Engineer: The target is a BON domain-containing protein from Chitinophagaceae, possibly a single domain of it: MSSSDFDKHSEELQEKVRLSREAFEIATQLGMKLRTRFQIADLNVAATIQQELVITGRIKSETEREEIMQFLYTEMPGWHINLNLSSVQE

The starting nanobody is: QVQLQESGGGLVQAGGSLRLSCAAAGRPLSSYNVGWFRQAPGKEREFVGTMRKSNGRTYYADSVKGRFIISRDNAKNTVYLQMNSLKPEDTAVYYCAATDSLGFGPSSYDYWGQGTQVTVSS

Modelled complex:
């Protein structure tokens, strides 16, 4: 393994770390916006470096699910949204 | 706190190119997520793309991906939008915007420029 190959691998790892930190910050900030606007129990927001969002939690009704999905499309243009919410009331 | 001014708009033929500038005063643009938006008559303001403060990564709307390029010149405190392969549907007023928060949808942005008109003729 050449010194040049090691340096390239190290730079790629550092870039992935920077991207992962940004994804975590995006998920954190989006989670705060969601908690401010909606009543979602056990909310978890995860974001990937591939622009995927995975959102889980519990809501009162399917009407609220539609409102949350519309908010996310407006707030997160260009992201693929995987919204996994269940009804608290059943 | 930060003041933004777009420039570089104008009339261009379909298939042509144009570069917009977003010059800032007051604070460094490198401290912000910087977004480009556009608004055609009778339509809502549409996300075009953003450049992230943390790592300079760019994100684009599907409608412009591969044709538009965001770049930054920190020495000039300016962000650019290079628009290539322009289409008549790209006709709009283009806005730059800045925020230190989430920075994708327009409600995330705190500071806005006045806009610059881009008209793409067929």
């Amino acid at each position: 393994m050449s010194s040049s190959d090691f340096d390239k691998h190290s730079e790629e790892l550092q870039e992935k770390v920077r991207l992962s930190r940004e994804a975590f910050e995006i998920a954190t900030q989006l989670g705060m916006k969601l908690r401010t606007r909606f009543q979602i129990a056990d909310l978890n927001v995860a974001a990937t470096i591939q622009q995927e969002l995975v959102i889980t939690g519990r809501i009162k009704s399917e009407t609220e699910r539609e409102e949350i999905m519309q908010f996310l499309y407006t707030e997160m243009p260009g992201w693929h949204i995987n919204l996994n919410l269940s009804s608290v009331q059943e | 706190q930060v003041q933004l001014q777009e420039s570089g708009g104008g009339l261009v033929q379909a298939g042509g190119s144009l570069r917009l500038s977003c010059a800032a005063a007051g604070r460094p643009l490198s401290s912000y997520n910087v977004g480009w938006f556009r608004q055609a008559p009778g339509k809502e303001r549409e996300f075009v793309g953003t450049m992230r403060k943390s790592n300079g990564r760019t994100y684009y709307a599907d409608s412009v991906k591969g044709r538009f390029i965001i770049s930054r010149d920190n020495a000039k405190n300016t962000v650019y939008l290079q628009m290539n392969s322009l289409k008549p549907e790209d006709t709009a007023v283009y806005y730059c915007a800045a925020t230190d928060s989430l920075g994708f949808g327009p409600s995330s942005y705190d500071y806005w420029g006045q806009g610059t008109q881009v008209t793409v003729s067929s």

How does it sit?

Analyst: All structures and binding outcomes here are computational predictions, not experimental measurements. Numbering runs sequentially along each chain, without an antibody scheme. In the binder's CDR2, Arg52, Ser54, Asn55 and Tyr59 gather around the target's helical Glu22, while Arg57 reaches target Leu19 and Ile49. CDR3 lays Leu102 and Phe104 against target Ile26 and Met76 and hydrogen-bonds to target Glu75. Framework Phe47 rests on target Pro77. This design is our initial reference, and each change is made to the reference of the moment.

Engineer: What about glycine in place of Ser107, which hydrogen-bonds to target Glu75?

Analyst: That candidate ranks far lower, and no reliable pose emerges. Glycine allows much more backbone freedom, so it may loosen this stretch of CDR3.

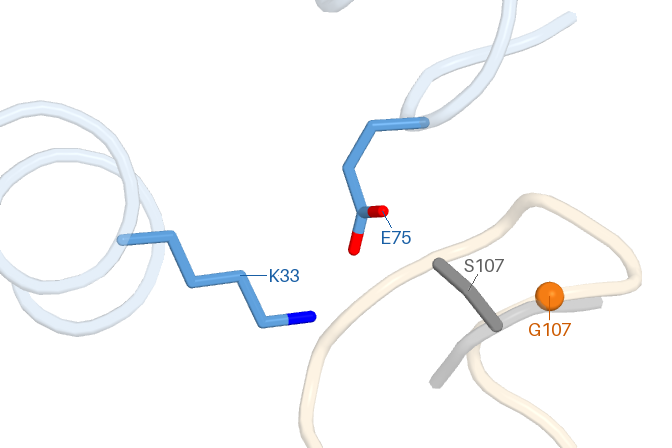
Glycine (orange) in place of Ser107 (gray), with target Lys33 and Glu75 (blue). The close-ups each come from a single predicted structure, whose polar contacts are dashed; a bond that most other predictions lack is treated as absent in the text.

Engineer: Gly105 makes a backbone-to-backbone hydrogen bond with target Glu75. What does arginine do there?

Analyst: Predicted binding is sharply reduced, and the model cannot place the binder with confidence. Backbones this close probably leave little room for a side chain, even one whose charge complements glutamate.

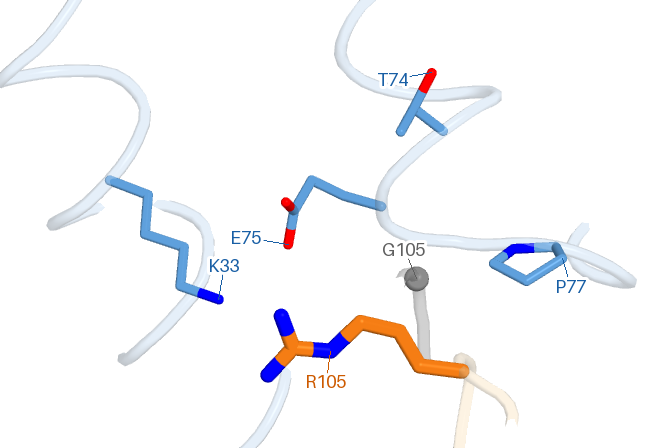
Arginine in place of Gly105, with target Lys33, Thr74, Glu75 and Pro77.

Engineer: And tyrosine in place of Leu102, which lies against target Ile26, Lys33 and Met76 and bonds through its backbone to Gln29?

Analyst: It ranks worse. The backbone bond survives, but the ring lies along target Glu22, Glu25 and Ile26. Leaving Lys33 and Met76 likely costs nonpolar contact that nothing else replaces.

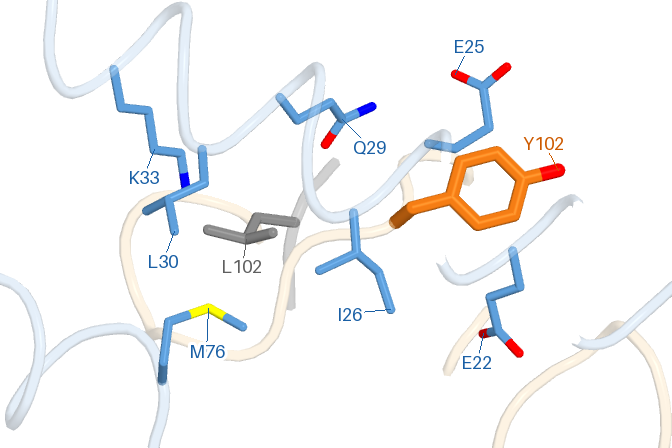
Tyrosine in place of Leu102, with target Glu22, Glu25, Ile26, Lys33 and Met76.

Engineer: Arg52 leans on target Glu22 and forms a salt bridge with it. Suppose it becomes tyrosine?

Analyst: The change is computed to be strongly unfavorable, with no dependable pose. A rigid, neutral ring probably suits this acidic spot less than arginine's long, flexible, positive side chain.

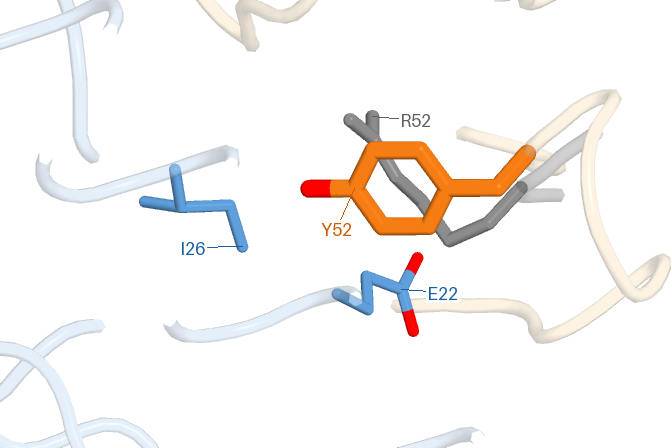
Tyrosine in place of Arg52, with target Glu22 and Ile26.

Engineer: How about threonine in place of Ser54, another hydrogen-bond partner of target Glu22?

Analyst: Predicted binding is essentially unchanged, so the reference stays. Threonine makes no lasting contact with the target, which suggests the serine's bond contributes little.

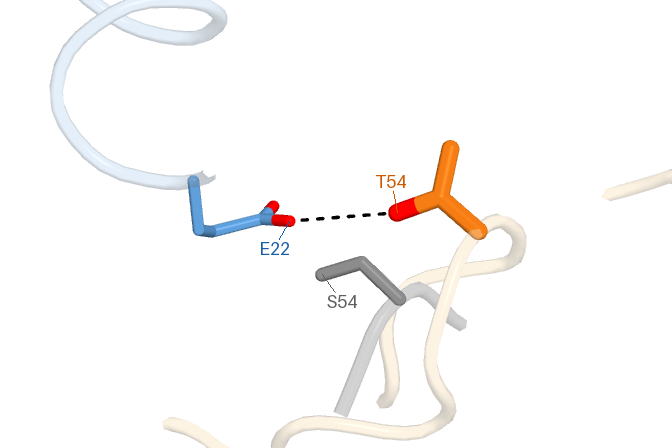
Threonine in place of Ser54, with target Glu22.

Engineer: Phe104 nestles against target Ile26, Met76, Pro77 and Trp79. What happens with glycine?

Analyst: The candidate ranks much lower, and its placement is uncertain. Removing the ring presumably leaves that hydrophobic patch uncovered.

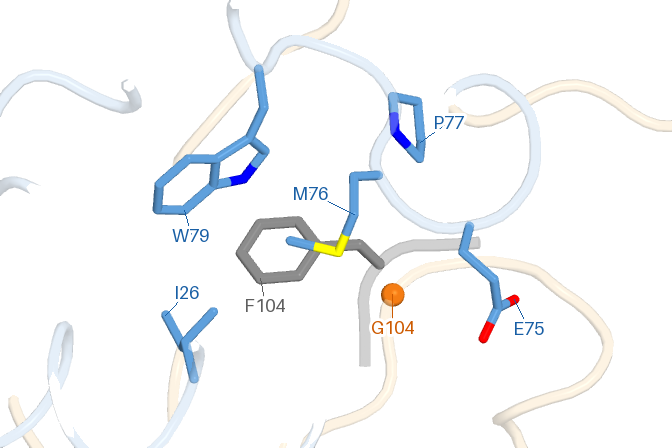
Glycine in place of Phe104, laid onto the earlier design's pose, with target Ile26, Met76, Pro77 and Trp79.

Engineer: What about glycine in place of Asn55, which also hydrogen-bonds to target Glu22?

Analyst: Predicted binding is improved, and this becomes the reference. Gly55 has no stable target contact, and both Arg52's salt bridge and Ser54's hydrogen bond to Glu22 disappear. The contacts don't explain the gain; perhaps glycine eases the CDR2 turn.

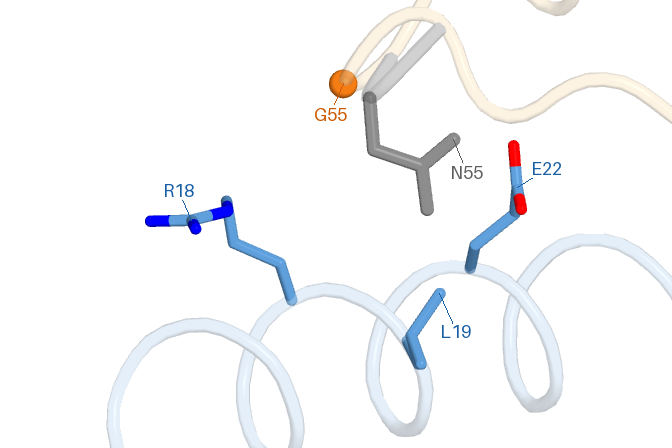
Glycine in place of Asn55, with target Arg18, Leu19 and Glu22.

Engineer: Leu102 now touches target Ile26, Leu30, Lys33 and Met76, and keeps its backbone bond to Gln29. What does proline do?

Analyst: It is predicted to diminish binding greatly. Proline sits against target Glu25, Ile26 and Gln29. Binder Gly103 takes over the backbone bond and Arg52 regains its salt bridge, but Tyr59 loses target Glu22 and Trp79, and Ser108 loses its bond to Glu75. In this loop, giving up leucine's reach to Leu30, Lys33 and Met76 is probably costly.

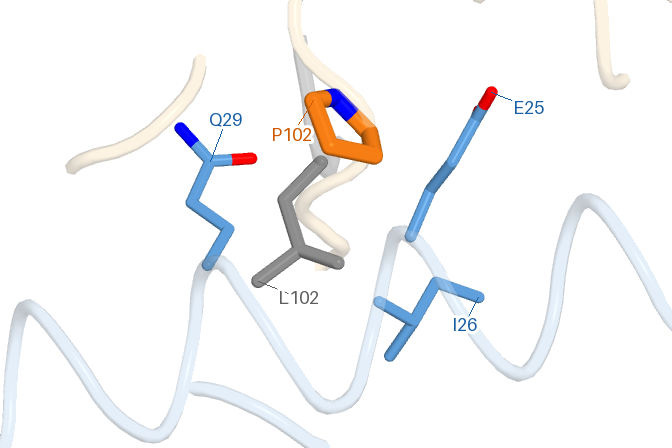
Proline in place of Leu102, with the old binder laid onto the new pose and target Glu25, Ile26 and Gln29 drawn.

Engineer: Back to Ser107 and its hydrogen bond to target Glu75. What about proline there?

Analyst: It ranks about level with the reference and is not carried forward. Proline trades the bond for contact with target Thr74. Since it is tolerated and glycine is not, backbone restraint may matter more here than the hydroxyl.

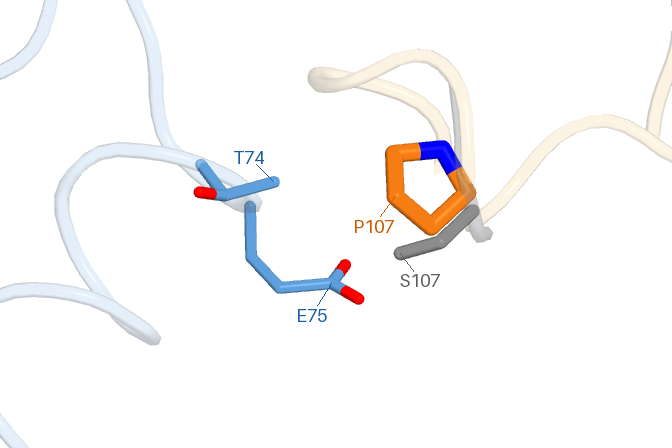
Proline in place of Ser107, with target Thr74 and Glu75.

Engineer: Its neighbor Ser108 hydrogen-bonds to target Lys33 and Glu75 in this reference. How does alanine fare?

Analyst: It ranks far worse, and the model settles on no convincing pose. Alanine lacks only the hydroxyl, so that group's link to the charged pair is likely important.

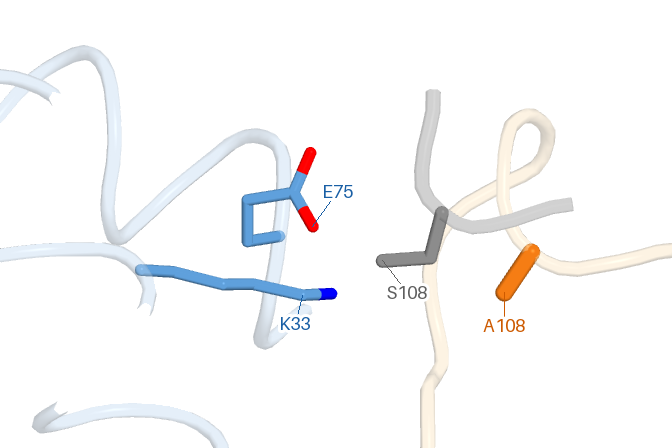
Alanine in place of Ser108, with target Lys33 and Glu75.

Engineer: Tyr59 hydrogen-bonds to target Glu22 and rests on Gln51 and Trp79. Suppose arginine takes its place?

Analyst: Predicted binding is heavily reduced. Arginine only grazes target Pro77. Arg52's salt bridge returns, but hydrogen bonds vanish from Arg57 to target Ile49, Leu102 to Gln29, and Ser108 to Glu75. The flat ring probably helps seat the whole binder.

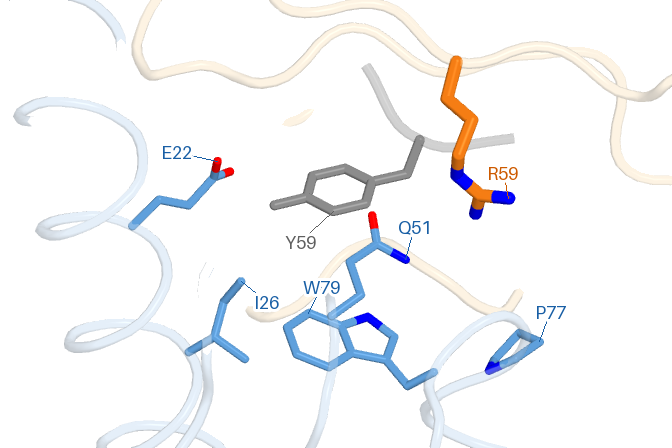
Arginine in place of Tyr59, with target Glu22, Gln51, Pro77 and Trp79.

Engineer: What about serine in place of Gly105, where the backbone pairs with that of target Glu75?

Analyst: This is computed to be very unfavorable. Serine touches and hydrogen-bonds to Glu75, but the backbone pairing goes, and binder Phe104 slips off target Pro77. Even a small side chain seems to disturb the close fit.

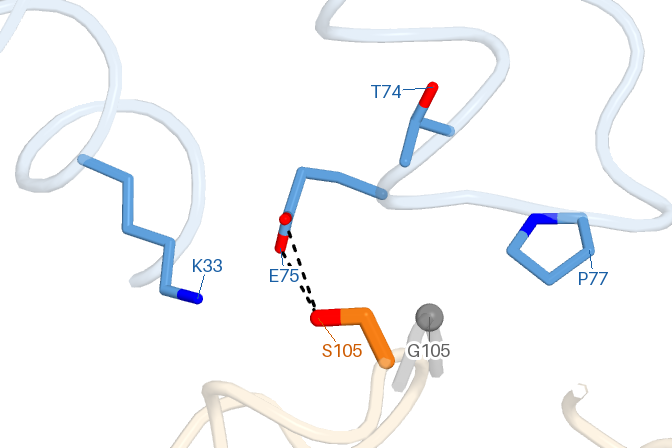
Serine in place of Gly105, with target Lys33, Thr74, Glu75 and Pro77.

Engineer: Arg52 currently touches target Glu22 without a salt bridge. What does asparagine do there?

Analyst: The candidate ranks far lower, with no trustworthy pose. As with tyrosine, arginine's reach and positive charge are gone, and they may matter even without a formal salt bridge.

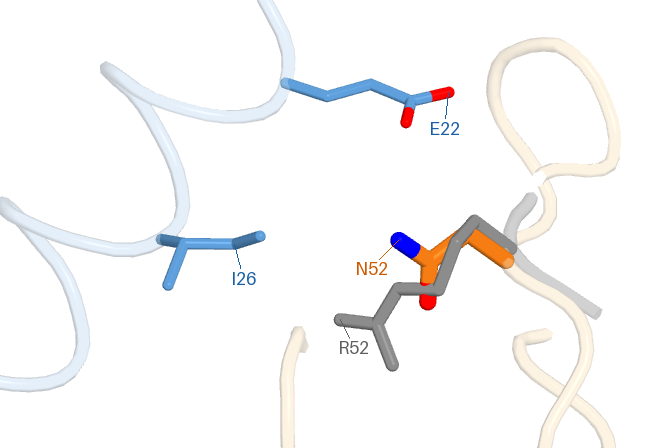
Asparagine in place of Arg52, with target Glu22 and Ile26.

Engineer: Gly103 has no consistent target contact. How about leucine?

Analyst: Leucine is predicted to boost binding, giving a new reference. It settles against target Gln29, Leu30, Lys33 and Glu75, while binder Leu102 leaves Lys33. Arg52 and Arg57 gain salt bridges to target Glu22 and Glu15 respectively, and Ser101 bonds to Gln29, though Arg57 releases Ile49 and Tyr59 leaves Trp79. Burying a nonpolar side chain against these helices is the likely benefit.

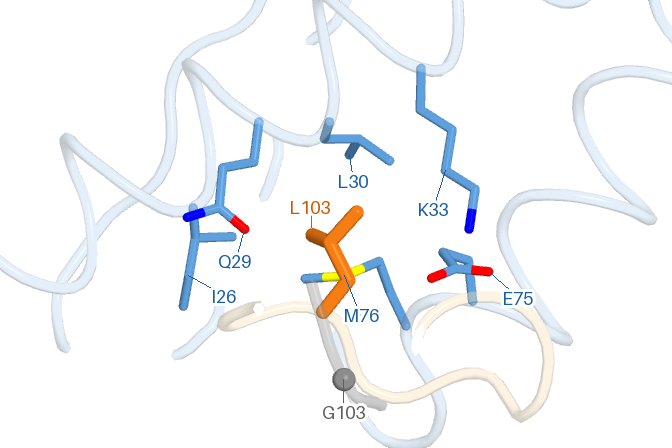
Leucine in place of Gly103, with target Gln29, Leu30, Lys33 and Glu75.

Engineer: Leu102 now lies along target Glu22, Glu25 and Ile26, with its backbone bonded to Gln29. What does proline do in this setting?

Analyst: It ranks higher and becomes the reference. Proline again meets target Glu25, Ile26 and Gln29. Binder Leu103 leaves Glu75 and gains Ile26 and Met76, while the hydrogen bonds from Tyr59 to Glu22 and Ser101 to Gln29 go. The same change is unfavorable beside Gly103. Here Leu103 covers the surface that Leu102 once did, probably freeing proline to stiffen the loop.

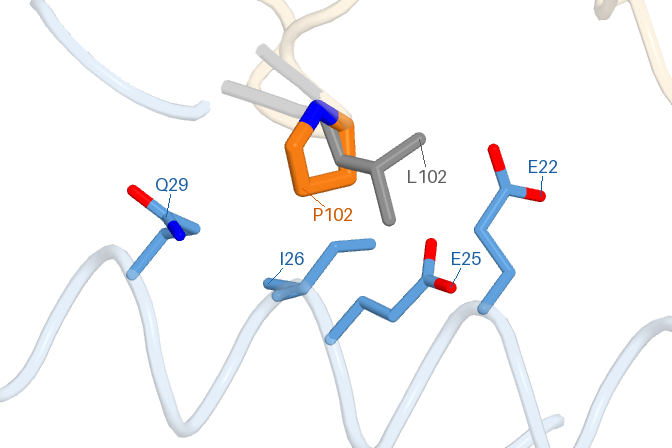
Proline in place of Leu102, with target Glu22, Glu25, Ile26 and Gln29.

Engineer: And valine in place of Leu103, which spans target Ile26, Gln29, Leu30, Lys33 and Met76?

Analyst: Predicted binding is greatly reduced. Valine touches target Gln29, Glu75 and Met76 but misses Ile26, Leu30 and Lys33. It appears too short to fill the space.

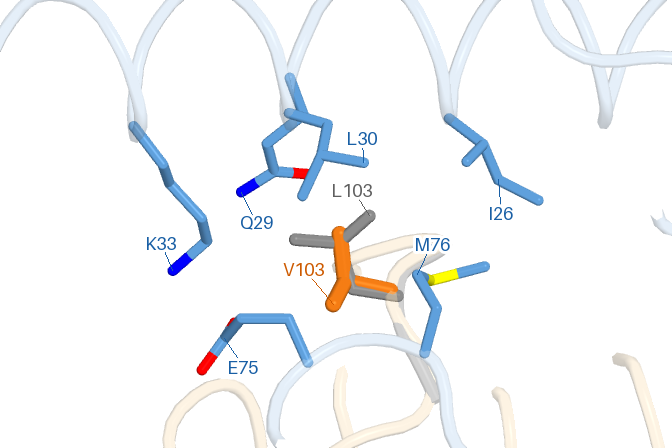
Valine in place of Leu103, with target Ile26, Gln29, Leu30, Lys33 and Met76.

Engineer: Phe104 now covers target Met76, Pro77 and Trp79, and pairs its backbone with Glu75. What about leucine?

Analyst: That ranks much worse. The backbone bond and Pro77 contact remain, but Met76 and Trp79 are lost. A smaller hydrophobic side chain apparently cannot match the broad aromatic ring.

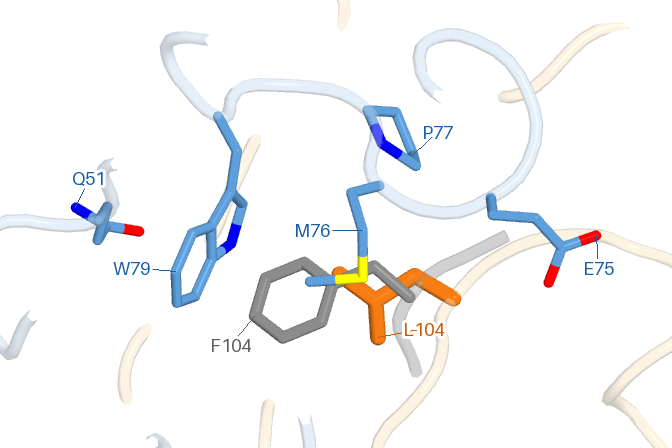
Leucine in place of Phe104, with target Glu75, Met76, Pro77 and Trp79.

Engineer: Which design is best overall?

Analyst: The one with glycine in place of Asn55, proline in place of Leu102 and leucine in place of Gly103. It ranks far higher than the start, and its interface is predicted with confidence. Its sequence is: QVQLQESGGGLVQAGGSLRLSCAAAGRPLSSYNVGWFRQAPGKEREFVGTMRKSGGRTYYADSVKGRFIISRDNAKNTVYLQMNSLKPEDTAVYYCAATDSPLFGPSSYDYWGQGTQVTVSS

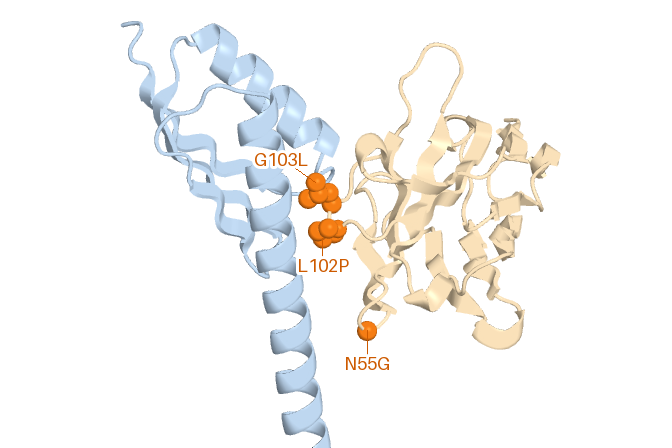
The whole final complex, with the target pale blue, the binder pale orange and the side chains that differ from the start as orange spheres.

Engineer: So what does this target want from a binder?

Analyst: The predictions favor a hydrophobic CDR3 tip: leucine at 103 against target Ile26, Leu30, Lys33 and Met76, and phenylalanine at 104 over Met76, Pro77 and Trp79. Proline at 102 is favored with that leucine beside it, but not with glycine. Gly105 lets the backbone pair with target Glu75, Ser108 supplies a hydroxyl for Lys33 and Glu75, and position 107 accepts serine or proline.

In CDR2, they favor Arg52's long, positive side chain at target Glu22, Tyr59's ring on Gln51, and glycine at 55. Arg57 pairs with target Glu15 and framework Phe47 rests on Pro77, though no candidate tests either. The hydrogen bonds to Glu22 from positions 54 and 55 look dispensable.

The predictions argue against shrinking residue 103 or 104, adding a side chain at 105, putting glycine at 107, removing the hydroxyl at 108, or replacing Arg52 or Tyr59.